Q: How does a nanobody grip a largely helical site where hydrophobic side chains, which favor burial, lie among charges that need water or a partner? The target is a class I lysyl-tRNA synthetase from Paenibacillus, possibly just one domain.

Target: MLLMKNEAFPAATVKEIKIAKEYLKQYKDRKKKLELFEQNPPANDMQKHVQQSLLRFTSLIERAVEQIADENIRAVVTFRYIQGHTRAATILKFSGWNYCDKTIDRKLDEGVVSVANTLLYLE

Starting nanobody: QVQLVETGGGLVQPGGSLRLSCAASGFTFGDRAMGWARQVPGKGLEWVSYITPFDYPDYQDSVKGRFTISRDNAKSTVYLQMNSLKPEDTAVYYCATSRSFLGSLGRVDSWGQGTQVTVSS

Backbone model:
């Protein structure tokens, strides 16, 4: 078998990481739009396709964030992007963990890279 | 099987407009990034634009502001609206798809046959 031939998966590029970050930034708004469809079911095929896209998007982002290995990075990313708080609020929240703003930014960046790498291979 | 069929190419004067369409079949369209690359005479293949499954577009700098990519998931079709065309836009334009949710043309796994766009007086 080919276990001696290592097939390393390529890491996300800078451009791909930027797109993953844009997805994270849009998660809260897209989740809110999805919740509106739960209250007001789609009335036509166009709205049904929008609902399906929102469901796929939110599920994909949630799964990728849950796969962040470091619990502290996952907590910071979850607060910032899944719960949809500002960077300033995130710095305040985690200041009790002795995380300065540089540490928060680093953890967010590492989390975005993790999400980007996960999104390359999710089906 | 994956099929990508481009239409809308042709001859146009500088400053003119064309709209390319790519009808896709053989895969779940809503799960795939779609894009356009072009083969410019005397140059290699270069990406032009892509759009993620979640309607996030991106463009090569030389076409930004002139070209608009869009997708219609209900029709399994991606479009490229090309305005203010220049002679340097002359190329064979290929529709492309990728399994990546992040829209990288370096990860393209299927191509269309191409459609010729010629911008000349």
């Amino acid at each position: 078998m080919l276990l001696m031939k290592n097939e390393a998966f390529p890491a996300a590029t800078v451009k791909e990481i930027k797109i993953a970050k844009e997805y994270l930034k849009q998660y809260k708004d897209r989740k809110k739009k999805l919740e509106l469809f739960e209250q007001n079911p789609p009335a036509n095929d166009m709205q049904k396709h929008v609902q399906q896209s929102l469901l796929r998007f939110t599920s994909l982002i949630e799964r990728a964030v849950e796969q962040i290995a470091d619990e502290n990075i996952r907590a910071v990313v979850t607060f910032r992007y899944i719960q949809g708080h500002t960077r300033a609020a995130t710095i305040l929240k985690f200041s009790g963990w002795n995380y300065c703003d540089k540490t928060i930014d680093r953890k967010l960046d590492e989390g975005v890279v993790s999400v980007a790498n996960t999104l390359l291979y999710l089906e | 099987q994956v099929q990508l069929v481009e239409t809308g190419g042709g001859l146009v004067q500088p400053g003119g407009s064309l709209r390319l369409s790519c009808a896709a079949s053989g895969f779940t369209f809503g799960d795939r990034a779609m894009g356009w690359a072009r083969q410019v005479p005397g140059k290699g293949l270069e990406w032009v634009s892509y759009i993620t499954p979640f309607d996030y577009p991106d463009y090569q700098d030389s076409v930004k502001g002139r070209f608009t990519i869009s997708r219609d998931n209900a029709k399994s079709t991606v479009y490229l609206q090309m305005n203010s065309l220049k002679p340097e836009d002359t190329a064979v334009y290929y529709c492309a798809t990728s399994r990546s949710f992040l829209g990288s043309l370096g990860r393209v796994d299927s191509w269309g046959q191409g459609t010729q766009v010629t911008v000349s007086s």

A: It has to suit both kinds of chemistry. All structures and binding outcomes here are computed, not measured. Each variant builds on the template, the best design so far, and residues are the binder's unless marked as the target's.

Q: Pro53 in CDR2 grazes target Tyr23 and Ser53. Does p.Pro53Ser improve binding?

A: No, predicted binding worsens, and no reliable pose emerges. Proline's rigid ring may help shape the loop.

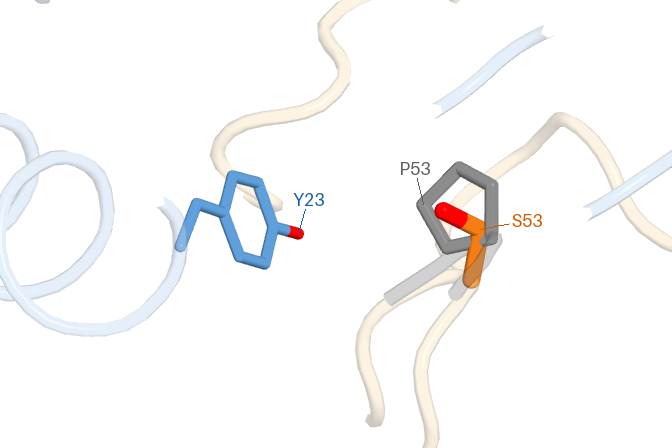
The p.Pro53Ser site beside target Tyr23, with the old side chain gray, the new one orange and the target blue. Here and below, any dashes link polar atoms that lie close in one sampled model; the text follows the consensus of the predictions, so the two can differ.

Q: Ser104 in CDR3 rests against target Glu16. Might p.Ser104Gly bind more poorly?

A: No, predicted binding is similar, and the template stays. Glycine makes no lasting contact, so serine's seems dispensable here.

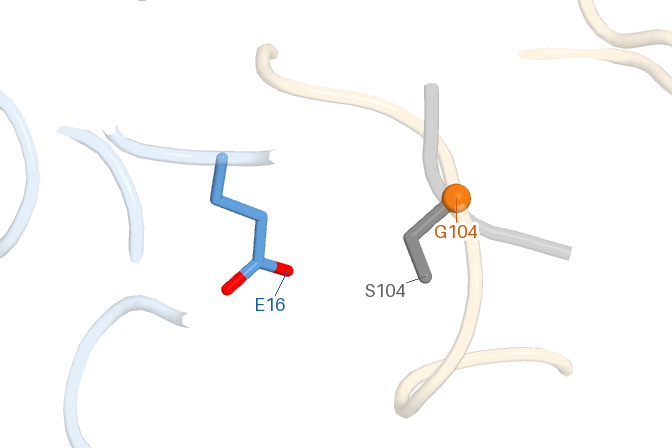
Mutation p.Ser104Gly, with target Glu16.

Q: Thr52 in CDR2 lies against target Tyr23 and hydrogen-bonds to it. Does p.Thr52Leu help or hurt?

A: It hurts predicted binding, leaving the pose uncertain. Leucine lacks the hydroxyl and may be too bulky.

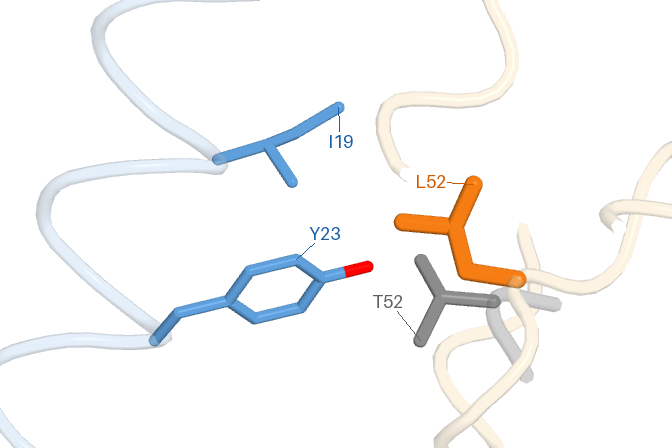
Mutation p.Thr52Leu, with target Ile19 and Tyr23.

Q: In CDR2, Tyr50 contacts target Lys15 and Ile19, and Tyr56 contacts target Glu22. How would p.Tyr50Ala + p.Tyr56Pro fare?

A: Likely far worse than the template, with no dependable pose. Losing two aromatic rings probably costs packing, and proline may distort the loop, but the effects cannot be separated.

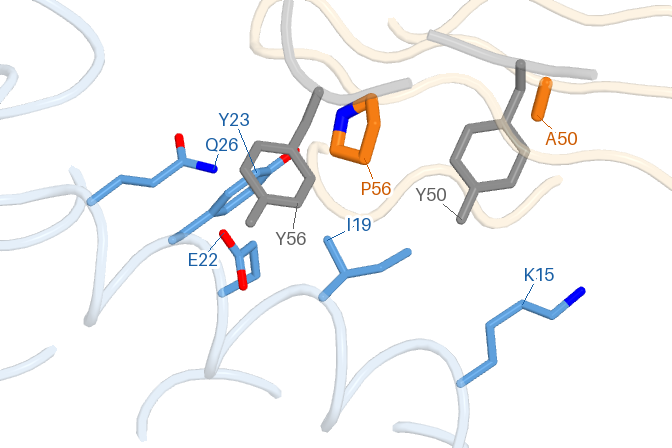
Mutations p.Tyr50Ala + p.Tyr56Pro, with target Lys15, Ile19 and Glu22.

Q: Pro53 makes only light contact, while Arg107 in CDR3 forms a salt bridge with target Glu16. Is p.Pro53Asp + p.Arg107Gln predicted to bind better?

A: No, far worse, and the pose is unresolved. Losing the charge pair, the loop's rigidity or both could be responsible.

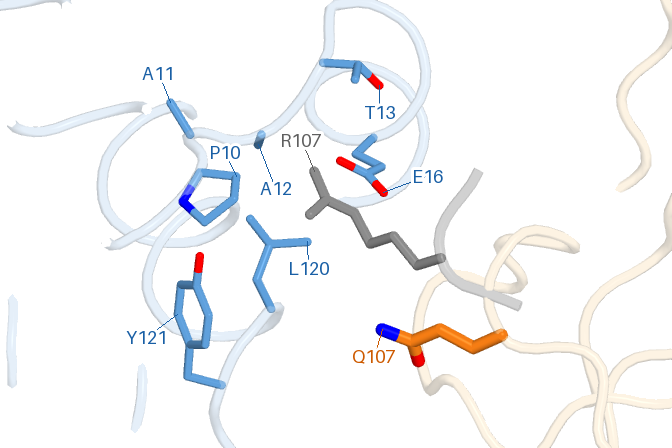
Mutation p.Arg107Gln, with target Glu16, Leu120 and Tyr121.

Q: Gly106 in CDR3 has no stable target contact. Does p.Gly106Ser improve binding?

A: Yes, predicted binding improves, and this becomes the template. Serine makes no stable contact either, and framework Ala74 leaves target His49, so the contacts do not explain the gain.

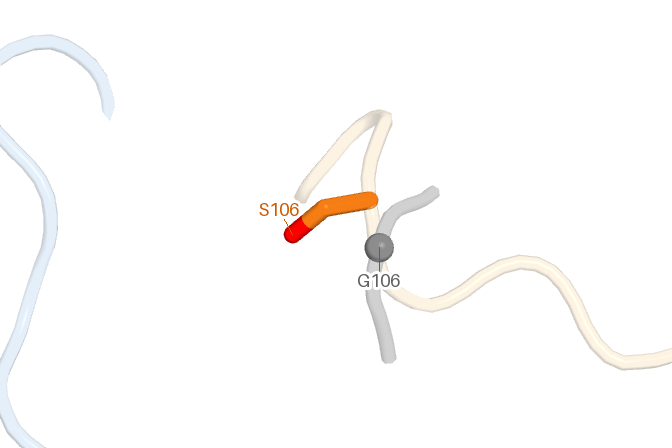
Mutation p.Gly106Ser, with no target residue near enough to draw.

Q: Ala33 in CDR1 also lacks a consistent partner. Might p.Ala33Trp bind more poorly?

A: Yes, poorer binding is expected. Tryptophan finds no partner either, leaving the cause unclear, though it may crowd the binder's own loops.

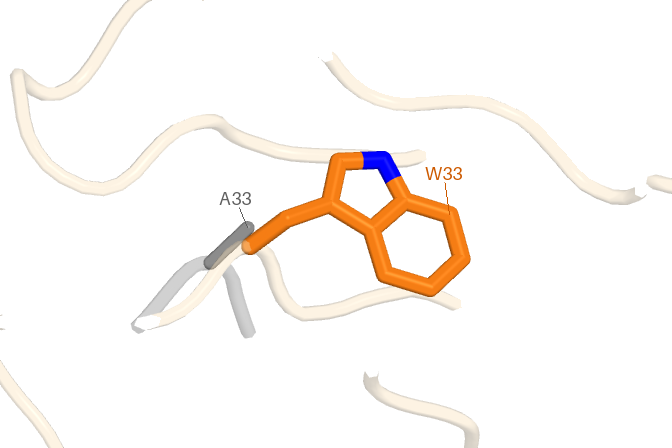
Mutation p.Ala33Trp, with no target residue in drawing range.

Q: In CDR3, Ser100 brushes target Glu16 and Leu120. Phe101 lies against target Arg56, Leu60, Leu122 and Glu123, with a backbone hydrogen bond to target Tyr23. Does p.Ser100Asn + p.Phe101Pro help or hurt?

A: It helps predicted binding, and both mutations enter the template. Asn100 hydrogen-bonds to target Glu16, while Pro101 keeps the backbone bond and meets target Leu119. Tyr56 moves from target Ile19 to Tyr23. The new bond or a stiffer loop may contribute, but neither mutation is tested alone.

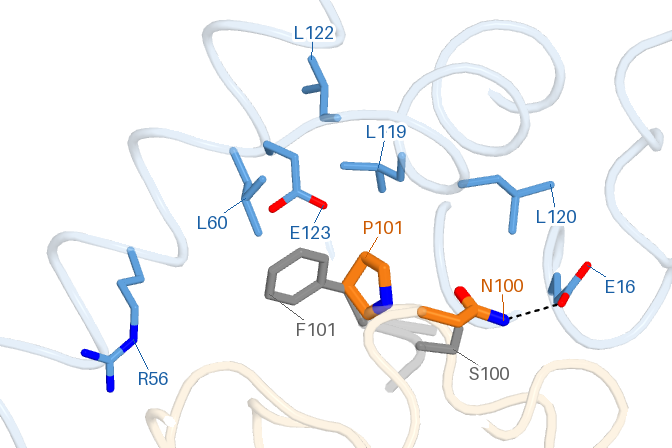
Mutations p.Ser100Asn + p.Phe101Pro, with target Glu16, Leu60 and Leu119.

Q: Pro53 still skims target Tyr23 and Ser53. Were this template to carry p.Pro53Ser, how would it fare?

A: Likely worse, although serine hydrogen-bonds to target Arg56 and Tyr56 regains target Ile19. Loop shape may matter more than the added bond.

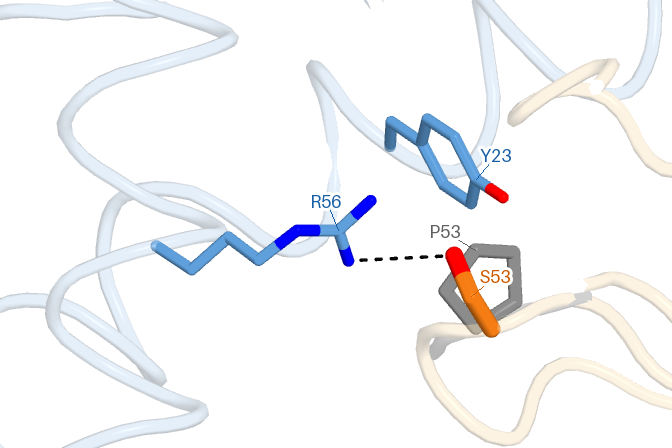
Mutation p.Pro53Ser, with target Tyr23 and Arg56.

Q: Tyr50 now only grazes target Lys15. Is p.Tyr50Arg predicted to be the better binder?

A: Yes, predicted better, and it becomes the template. Arg50 forms a salt bridge with target Glu16, and the pose shifts. Thr52 and Tyr56 settle on target Ile19, and Asp31 trades its salt bridge with target Arg56 for a backbone hydrogen bond. Tyr56 loses target Tyr23, and Asn100 its bond to target Glu16. The new charge pair and packing plausibly outweigh these losses.

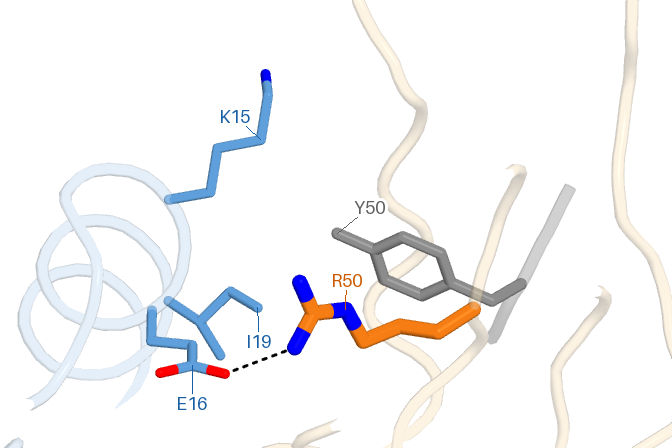
Mutation p.Tyr50Arg, with target Lys15, Glu16 and Ile19.

Q: Tyr56 sits against target Ile19 and Glu22. Does p.Tyr56Trp improve binding?

A: No, modelled binding worsens. Tryptophan touches target Glu22, Tyr23 and Gln26 but loses Ile19, suggesting that the larger ring fits less well.

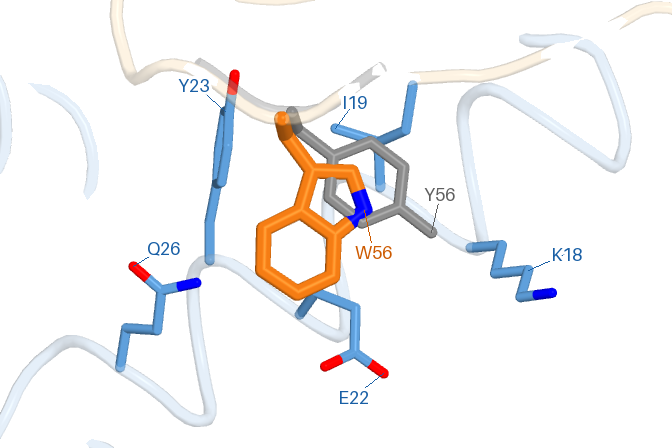
Mutation p.Tyr56Trp, with target Ile19, Glu22, Tyr23 and Gln26.

Q: Phe54 in CDR2 nestles among target Tyr23, Arg56, Phe57 and Leu60, with a backbone hydrogen bond to target Arg30. Might p.Phe54Tyr bind more poorly?

A: Yes, weaker binding is expected. Tyrosine keeps all those contacts except target Arg56, which also loses its backbone hydrogen bonds from Asp31 and Arg99. The added hydroxyl probably suits this largely hydrophobic patch poorly.

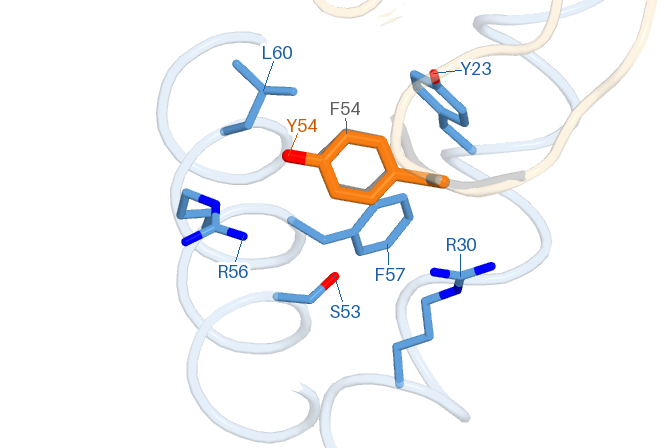
Mutation p.Phe54Tyr, with target Tyr23, Arg56, Phe57 and Leu60.

Q: Pro53 now lightly touches target Tyr23 and Arg56. Does p.Pro53Arg help or hurt?

A: It hurts predicted binding greatly. Arginine merely brushes target Leu60 and Glu123. Asp31 and Arg99 lose their backbone bonds to target Arg56, although Asp31 regains its salt bridge and Thr52 its packing against target Tyr23. Again, the loop appears to need proline.

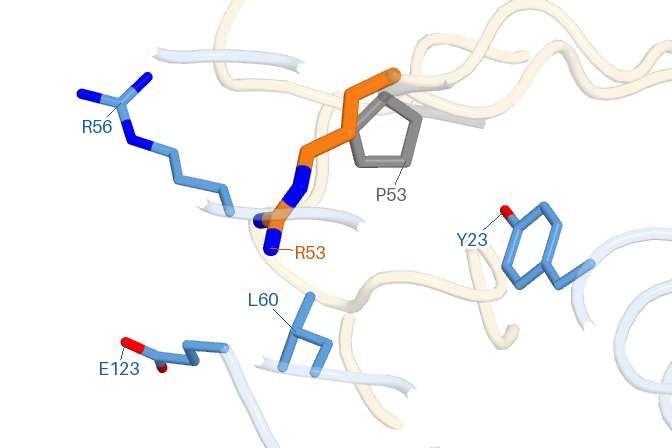
Mutation p.Pro53Arg, with target Tyr23, Arg56, Leu60 and Glu123.

Q: Pro53 has those same light contacts. Arg99 in CDR3 makes a salt bridge with target Glu123 and a backbone hydrogen bond to target Arg56. How would p.Pro53Thr + p.Arg99Trp fare?

A: Likely far worse than the template, with no convincing pose. Removing the proline or the charge pair could each contribute.

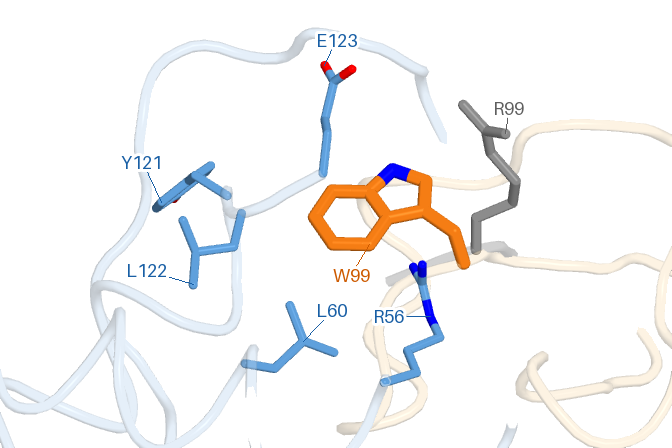
Mutation p.Arg99Trp, with target Arg56 and Glu123.

Q: Tyr56 still covers target Ile19 and Glu22. Is p.Tyr56Asn predicted to bind better?

A: No, far worse, and the binder cannot be placed reliably. A small polar amide probably cannot replace the ring's packing surface.

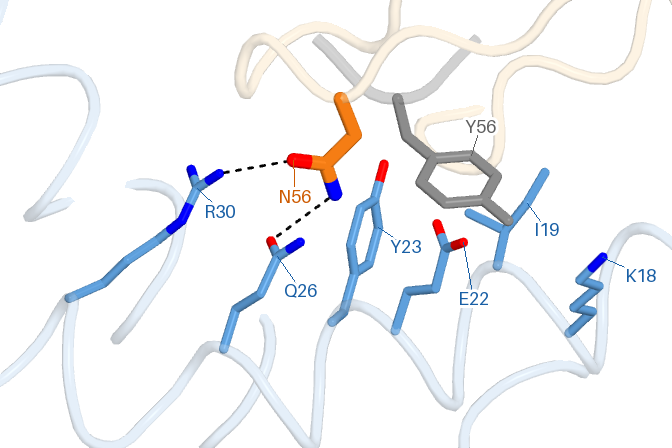
Mutation p.Tyr56Asn, with target Ile19, Glu22 and Tyr23.

Q: Which design is best overall?

A: The one carrying p.Tyr50Arg + p.Ser100Asn + p.Phe101Pro + p.Gly106Ser. It is predicted to bind far better than the start, with a confidently modelled interface.

Final nanobody: QVQLVETGGGLVQPGGSLRLSCAASGFTFGDRAMGWARQVPGKGLEWVSRITPFDYPDYQDSVKGRFTISRDNAKSTVYLQMNSLKPEDTAVYYCATSRNPLGSLSRVDSWGQGTQVTVSS

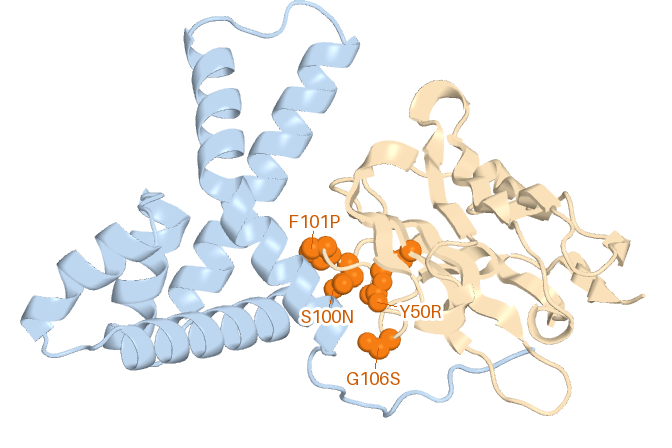
The final complex, with the target pale blue, the binder pale orange and the changed side chains as orange spheres.

Q: What does this target want from a binder?

A: The predictions favor a hydrophobic center bordered by matched charges. Phe54, Pro101 and the unvaried Leu102 cover the patch around target Tyr23, Leu60 and Leu119. Small, polar Thr52 hydrogen-bonds to target Tyr23, and Tyr56 lays its ring on target Ile19 and Glu22. Around them, Arg50 pairs with target Glu16, Arg99 with target Glu123, and Asp58 and Asp61 with target Lys15.

They also favor Asn100 together with Pro101, and both Pro53 and Ser106 despite little or no direct contact. They argue against replacing Pro53, adding bulk at binder positions 33 or 52, adding a hydroxyl to Phe54, or exchanging Tyr56 for a larger ring or a small amide.